The target is a NIPSNAP family protein from Bacillota.

Target sequence: MIYELRTYYIKPGKMVDIHNRFSNLTIDLFKKHGMNILDFWEDAEGKNIIYYIIEHKDMEAREQHFNSFKKDPEWIEGKRISELNGPIVEKVESVFMKRVPYSPFNKTV

Starting minibinder: NLNPMEKIIIEILIEILAKAIIEIMKIMKEYEKQGMENSIAYKILKAIAEAFQEILYKLVELDDEDDGYTKG

The predicted pose of the binder on its target:
Amino acid sequence: MIYELRTYYIKPGKMVDIHNRFSNLTIDLFKKHGMNILDFWEDAEGKNIIYYIIEHKDMEAREQHFNSFKKDPEWIEGKRISELNGPIVEKVESVFMKRVPYSPFNKTV
Amino acid sequence: NLNPMEKIIIEILIEILAKAIIEIMKIMKEYEKQGMENSIAYKILKAIAEAFQEILYKLVELDDEDDGYTKG
Repeated sequence: MIYELRTYYIKPGKMVDIHNRFSNLTIDLFKKHGMNILDFWEDAEGKNIIYYIIEHKDMEAREQHFNSFKKDPEWIEGKRISELNGPIVEKVESVFMKRVPYSPFNKTV
Repeated sequence: NLNPMEKIIIEILIEILAKAIIEIMKIMKEYEKQGMENSIAYKILKAIAEAFQEILYKLVELDDEDDGYTKG
């Protein structure tokens, strides 16, 4: 298992837009394409930043799942509609991680 | 690989195909609710949606120099 920490830097005034897109569209489509989302956070000090972690089997699975997601017509049209008033996301950063043996969140049923 | 005109055309075609596939899928879901997955009409709609998706995949690969689709 590998874990991907994704950090979204959001355009000014677009935090409501990104929360709506994640909750109404993106989370469901990630699940449709085999991606297991562990949790979502926003910056606690009011910066326009979203964080979330995806669990992947390996890098091959990560590439396959994102490749199928980005080609999904539901995503293509939903992203287009959500951005009719301008882009929402300024940039996305990605960090790949391994869980350490002492983690209190070791895999459970 | 794409000049600016070609990039505009490819992005327009992606929009058209994505919307067309969504509308075909809505009709297919109605057939599924009625248990009509074995009907000739459903099989034709499925074949068309699959052909359009194949073209869409190729167009997305051609357009993939600007990675806007991975920004979830």

All the structures and binding effects described here are predicted by computer, and none has been measured.

The first candidate is A18M+L56M. In the starting binder, A18 on helix 1 and L56 on helix 2 both rest against the target's P73 and I76. The double swap underperforms in silico by a wide margin and is dropped. The model finds no reliable placement for this binder, so there are no new contacts to inspect. Two longer side chains may crowd the same small patch, though either could be responsible.

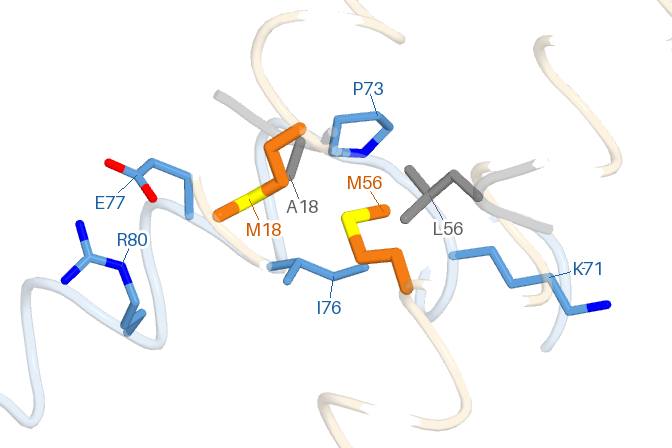
A18M+L56M near the target's P73 and I76, with old side chains in gray, new ones in orange and target residues in blue. Here and below, any dashes link polar atoms that lie close in one sampled model; the text counts only contacts that most of the models share.

Next comes L56N on its own, replacing the leucine that meets the target's P73 and I76. The candidate is expected to be a weaker binder, so the leucine stays. Its bound position is also uncertain. Proline and isoleucine side chains offer nothing for an amide to hydrogen bond with, which suggests that this spot prefers leucine's nonpolar bulk.

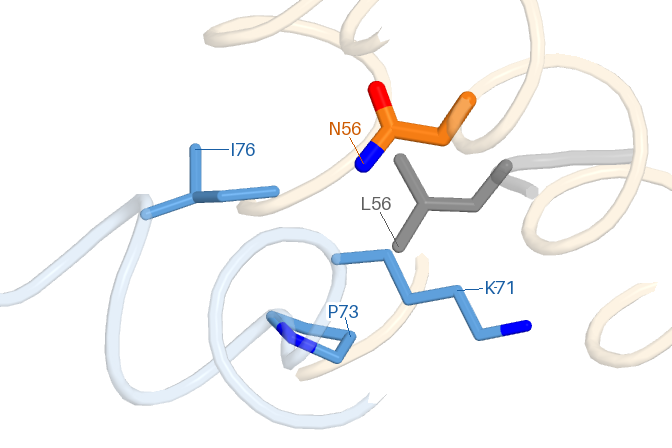
L56N beside the target's K71, P73 and I76.

I22V trims a helix 1 side chain that lies across the target's P73, E74 and E77. The swap is predicted to be beneficial, and this candidate becomes the parent sequence. Valine keeps the same partners, while the binder's M25, one turn along, now reaches the target's E74. Losing a single carbon may let the helix settle more closely here.

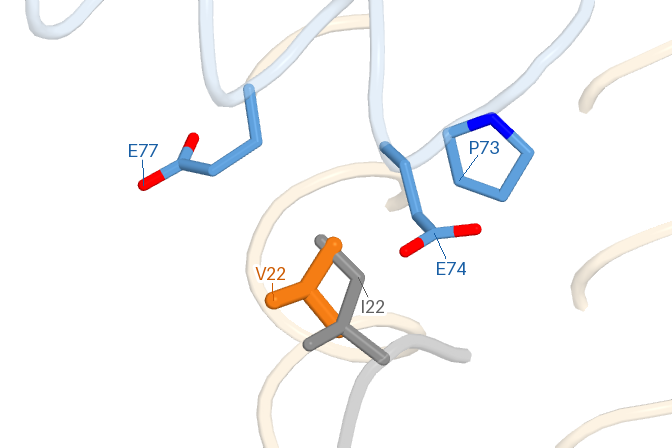
I22V with the target's P73, E74 and E77.

G72F adds an aromatic ring at the very end of the binder's tail, where the glycine backbone hydrogen bonds to the target's Y8, R21 and T26. The predicted effect is neutral, and the parent sequence stands. Phenylalanine nestles against the target's F66, F69, K70 and W75, but of the backbone bonds only the one to R21 survives. The new packing plausibly just pays for the lost polar contacts.

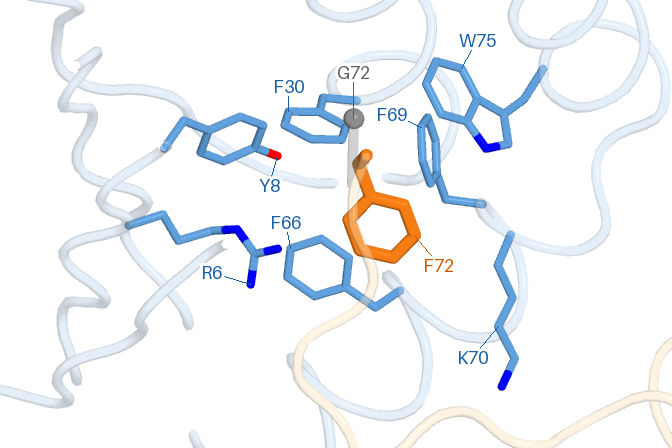
G72F among target residues including Y8, F66, F69, K70 and W75.

In K19Q+G68V, the helix 1 lysine leans on the target's E77 and sits near the like charge of its R80, while the tail glycine has no lasting partner. The pair performs on a par with the parent sequence in silico and is not kept. Glutamine touches both E77 and R80, and valine only grazes the target's R62. Removing the positive charge may ease a repulsion, but it also gives up any attraction to E77.

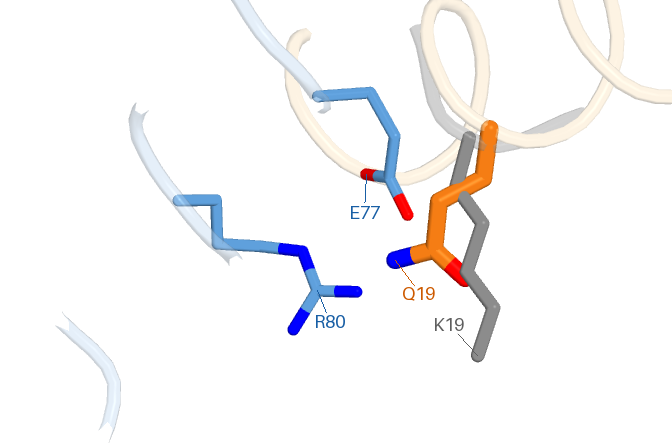
K19Q next to the target's E77 and R80.

Y69D replaces a tail tyrosine that lies against the target's V92 and S94 and hydrogen bonds through its backbone to R6. The candidate is expected to bind about as well as before, so tyrosine remains. Aspartate merely brushes V92. Since the other contacts vanish at no clear cost, they probably contribute little.

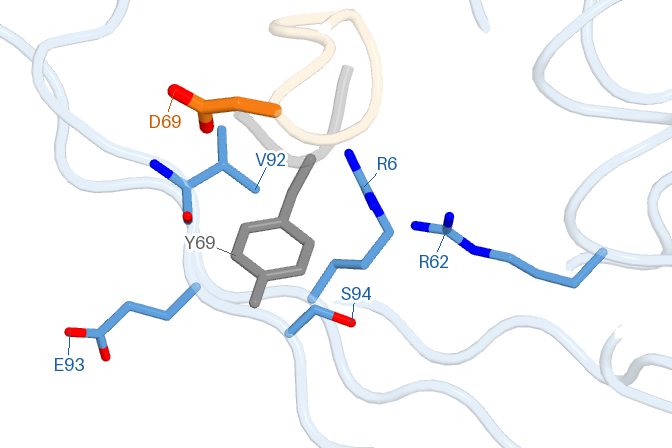
Y69D near the target's R6, V92 and S94.

E61D+T70D changes both helix 2 and the tail. The binder's E61 lies against the target's K71 and forms a salt bridge with it. In the current model, the binder's T70 makes backbone hydrogen bonds to the target's R6 and Y8 and touches F66 and F69. This candidate outperforms in silico and takes over as the parent sequence.

D61 keeps the salt bridge with a shorter side chain. D70 trades the threonine's partners for a salt bridge with the target's R21 and contact with K79 and V89, although it also comes near the negative E83. The new charge pair is a tempting explanation, but the swaps arrive together and neither can claim the gain.

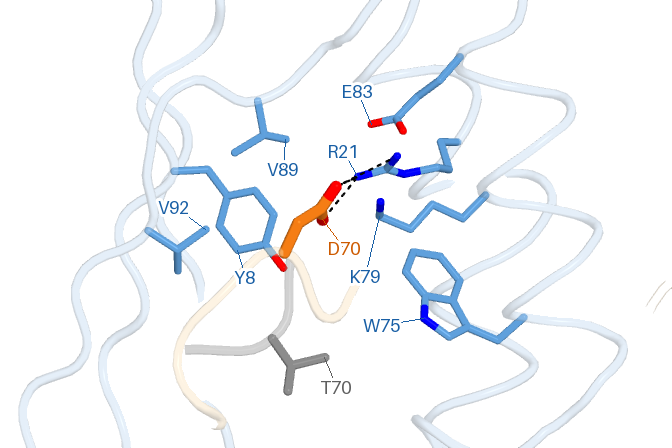
T70D with the target's R21, K79, E83 and V89, the old binder overlaid on the new pose.

I21V+D61A shortens the helix 1 isoleucine that touches the target's P73 and removes the acid paired with the target's K71. The combination is predicted to be deleterious and is discarded. Valine still reaches P73, whereas alanine has no consistent contact. The missing salt bridge is the more obvious suspect, though the smaller side chain at position 21 could also matter.

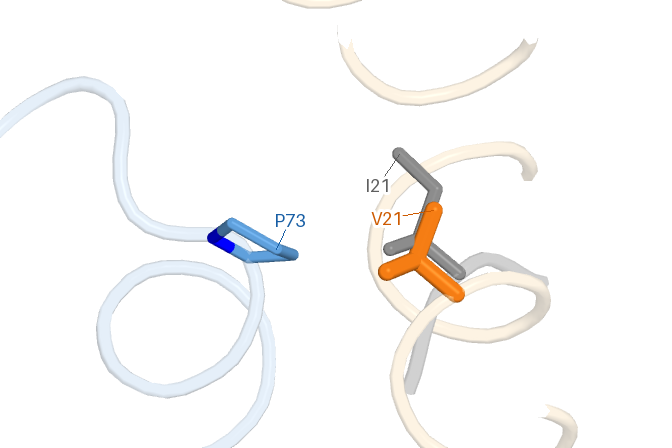
I21V against the target's P73.

G72F returns, now alongside D61 and D70, again replacing the glycine whose backbone bonds to the target's Y8, R21 and T26. Predicted binding is essentially unchanged, and glycine stays. The ring contacts the target's R6, F66, F69 and W75, and the backbone holds on to R21. The binder's D64 gains a salt bridge to the target's K70, and the binder's K71 picks up V89 and the backbone of E90, but D70 loses its bridge to R21. The tail seems to exchange one set of contacts for a comparable one.

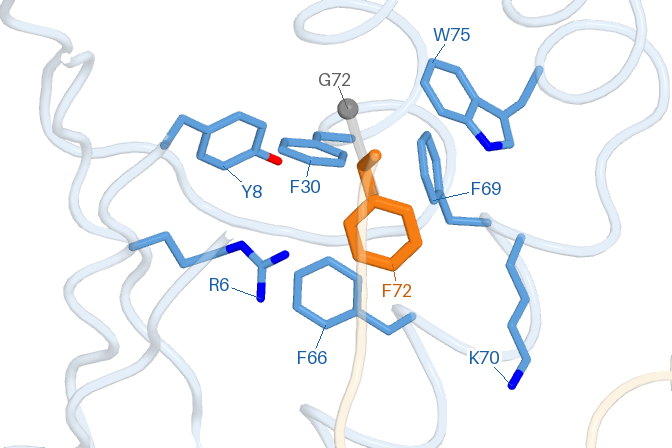
G72F with the target's R6, F66, F69 and W75.

I21Q puts a polar side chain in place of the binder isoleucine resting on the target's P73. It underperforms in silico, and the parent sequence is retained. Glutamine still touches the proline, and the binder's Q53 even gains a hydrogen bond to the backbone of the target's K71. The contacts alone do not explain the drop, but a branched hydrocarbon probably covers a proline ring better than a flexible amide does.

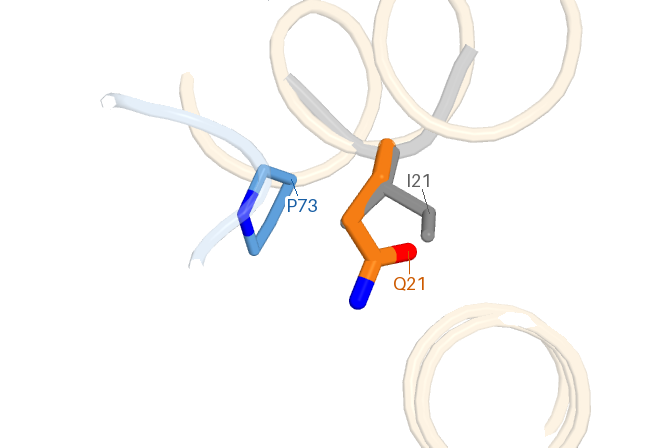
I21Q beside the target's P73.

With Y57N, helix 2 gives up a large ring that lies along the target's K71. The result is expected to be a stronger binder and becomes the new parent sequence. Asparagine maintains the contact, and the binder's Q53, a turn away, forms a hydrogen bond to that lysine's backbone. A compact polar residue may leave more room around the lysine. The Q53 bond is unlikely to be the whole story, since it also appears with I21Q.

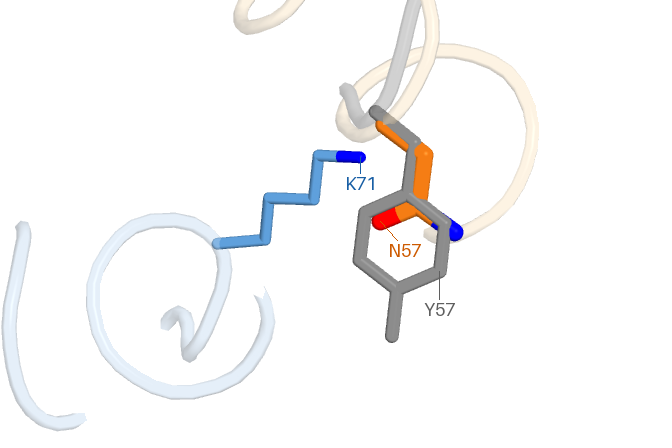
Y57N alongside the target's K71.

M36K+G72F combines a swap at a binder loop methionine, which has no regular target contact, with replacement of the terminal glycine bonded to the target's Y8, R21 and T26. The pair is predicted to be neutral and is set aside. K36 finds no partner. F72 again meets the target's R6, F66, F69 and W75 while keeping only the R21 backbone bond, and the binder's D64 bridges to the target's K70. It looks like the same even trade.

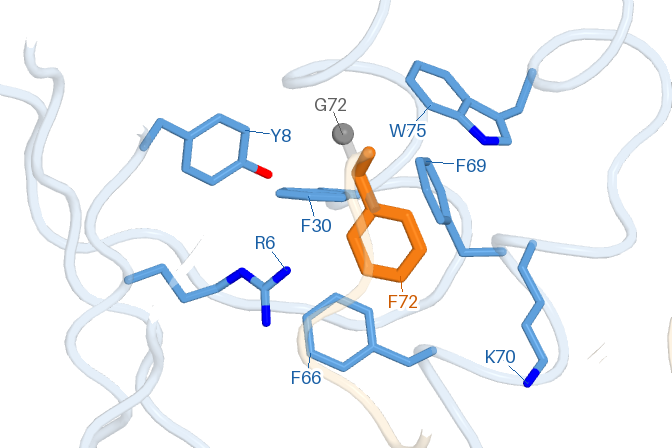
G72F near the target's R6, Y8, F66, F69 and W75.

I48T alters a helix 2 residue that does not engage the target. The candidate matches the parent sequence in silico and is not adopted. Threonine stays clear of the interface too, which likely explains the indifference. A hydrogen bond appears between the binder's D70 and the target's Y8, without evident benefit.

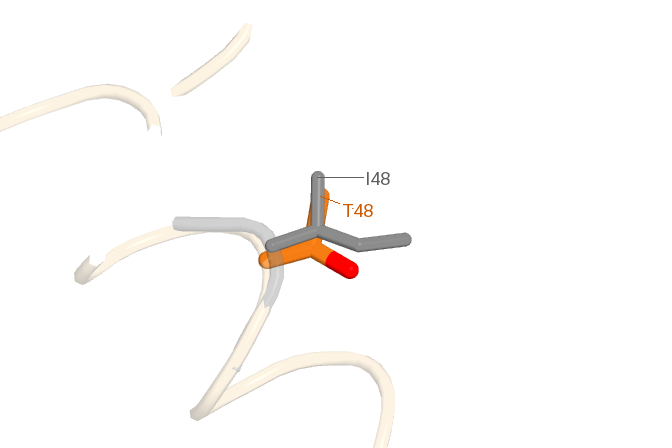
I48T, with no target residue close enough to draw.

K71A concerns the binder's own K71, in the tail. This lysine touches the target's F66, bonds through its backbone to Y8 and sits near the like charge of R62. The swap makes no clear difference to predicted binding, so lysine is kept. Alanine preserves the Y8 bond and touches the target's F69 instead. The long, charged side chain appears to be dispensable.

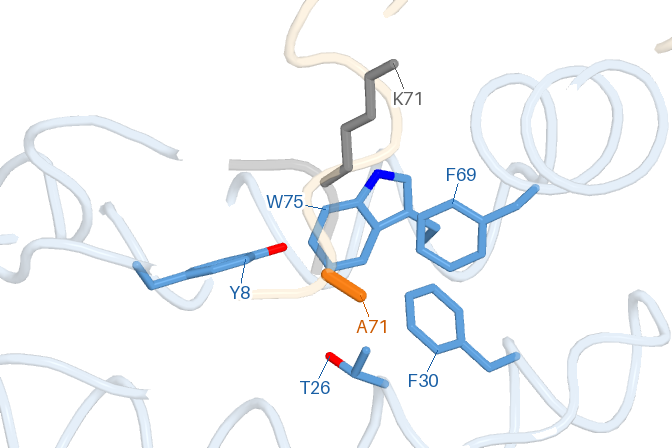
The binder's K71A near the target's Y8 and F69, the old binder overlaid on the new pose.

E65W+D66E changes neighboring acids in the binder's tail, neither of which has a stable target partner. Binding is expected to stay about level, and the parent sequence carries on. Neither replacement makes a lasting contact. Even tryptophan seems to add nothing when it has no surface to settle on.

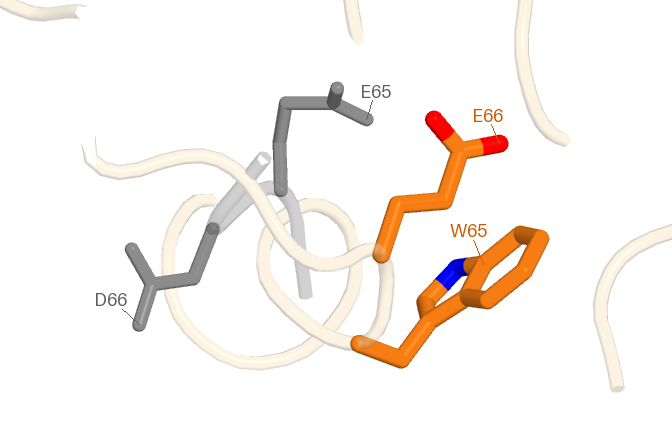
E65W+D66E, the old binder overlaid on the new pose, with no target residue near enough to show.

A20T sits on helix 1, where the alanine makes no sustained contact with the target. The swap is predicted to be neutral and is left behind. Threonine makes none either. Although its neighbors K19 and I21 both reach the target, this position presumably points elsewhere.

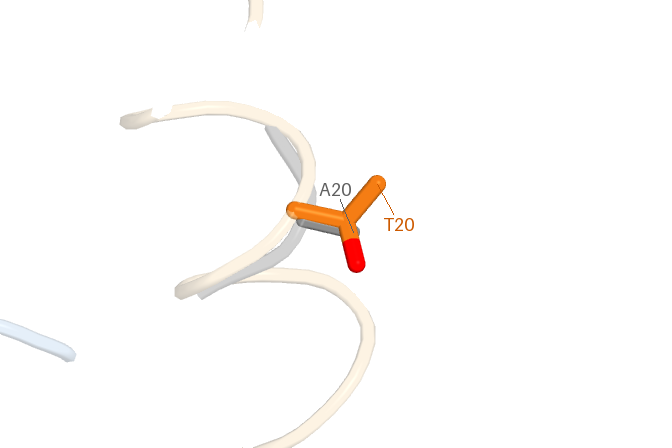
A20T, with no target residue in drawing range.

I27K+G72F pairs a change at a helix 1 isoleucine that is off the interface with the swap of the glycine bonded to the target's Y8, R21 and T26. In silico the candidate is comparable to the parent sequence, which stays in place. K27 gains no partner. F72 keeps the R21 bond and lies among the target's R6, F30, F66, F69 and W75. The binder's Y69 also meets S94, and its K71 bonds to the backbone of the target's E90. Once more, extra contacts seem only to offset the glycine's lost bonds.

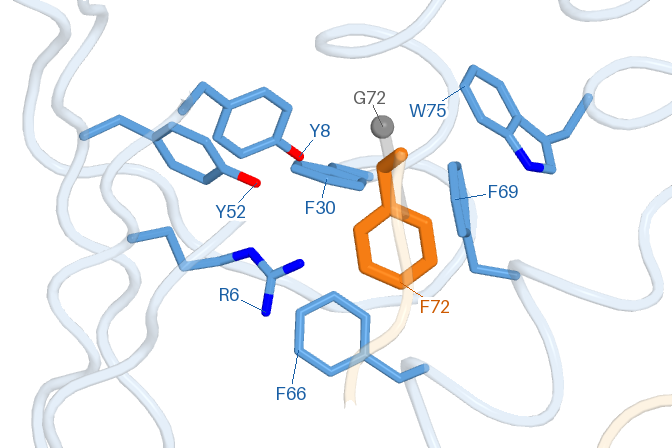
G72F with target residues including R6, F30, F66, F69 and W75.

I21V+K71E shortens the binder's contact with the target's P73 and reverses the charge of the tail lysine that lies by F66 and R62 and bonds to Y8. The predicted outcome is neutral, and neither swap is carried forward. Valine still touches P73. Glutamate forms a salt bridge with the target's R21 and contacts V89, but approaches the negative E83, so attraction and repulsion may cancel. The binder's Q53 also reaches P73, and its D64 pairs with the target's K70. Valine's tolerance here points further toward D61A as the problem in I21V+D61A, without proving it.

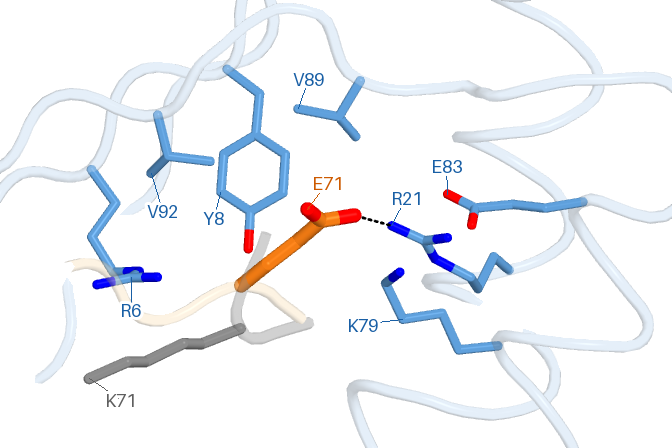
The binder's K71E near the target's R21, E83 and V89.

E23D shortens a helix 1 acid that has no dependable target contact. It is expected to bind much like the parent sequence and is not taken up. Aspartate also stays out of the interface. The binder's K19 no longer sits close to the target's R80, but that relief is apparently too small to matter.

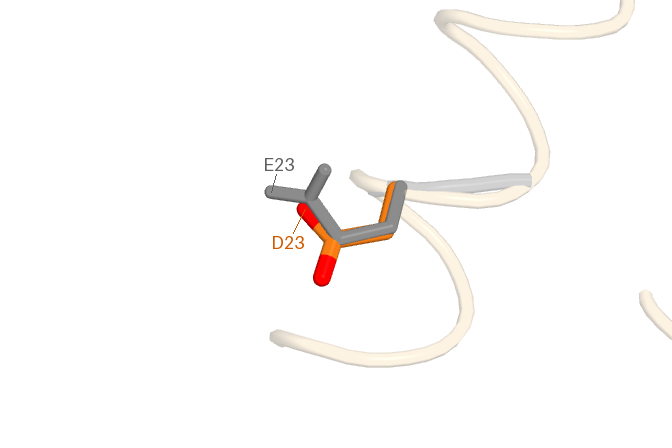
E23D, with no target residue close enough to appear.

The best design overall is the parent sequence established by Y57N. It carries I22V, Y57N, E61D and T70D, has a confidently modelled interface, and is expected to be a much stronger binder than the starting design.

Final sequence: NLNPMEKIIIEILIEILAKAIVEIMKIMKEYEKQGMENSIAYKILKAIAEAFQEILNKLVDLDDEDDGYDKG

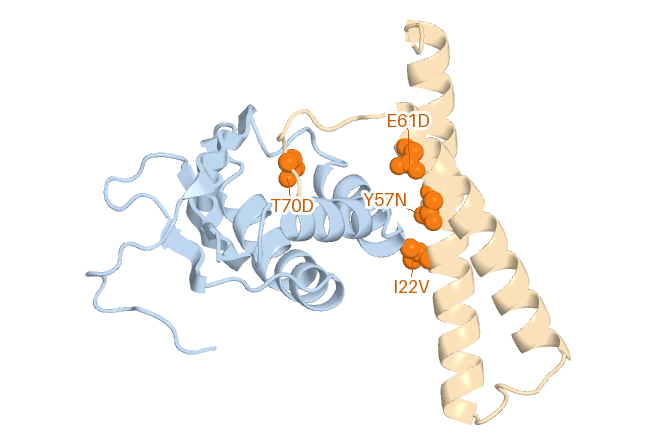
The final complex, with the target in pale blue, the binder in pale orange and the side chains that differ from the start as orange spheres.

For this target, the predictions favor closely fitting nonpolar side chains over P73 and I76, supplied by the binder's I14, A18, I21, V22 and L56. Valine is preferred to isoleucine at position 22, with M25 reaching the target's E74. On the same helix, E15 and K19 meet the target's R80 and E77. The swaps to avoid are polar amides at binder positions 21 and 56, and methionines at 18 and 56 together.

Around the target's K71, the predictions favor a compact asparagine at binder position 57 and an acid at 61 that preserves the salt bridge, accompanied by V60 packing and a hydrogen bond from Q53. Removing that acid looks risky, although it is tested only alongside another swap.

The binder's tail is more forgiving. The favored version places D70 against the target's R21, a swap whose predicted benefit is seen only together with E61D, and uses the backbone of its K71 and G72 for hydrogen bonds. A ring at position 72 reaches the target's aromatic pocket but gives up some of those bonds and brings no predicted gain. Neither do the swaps at positions that never touch the target.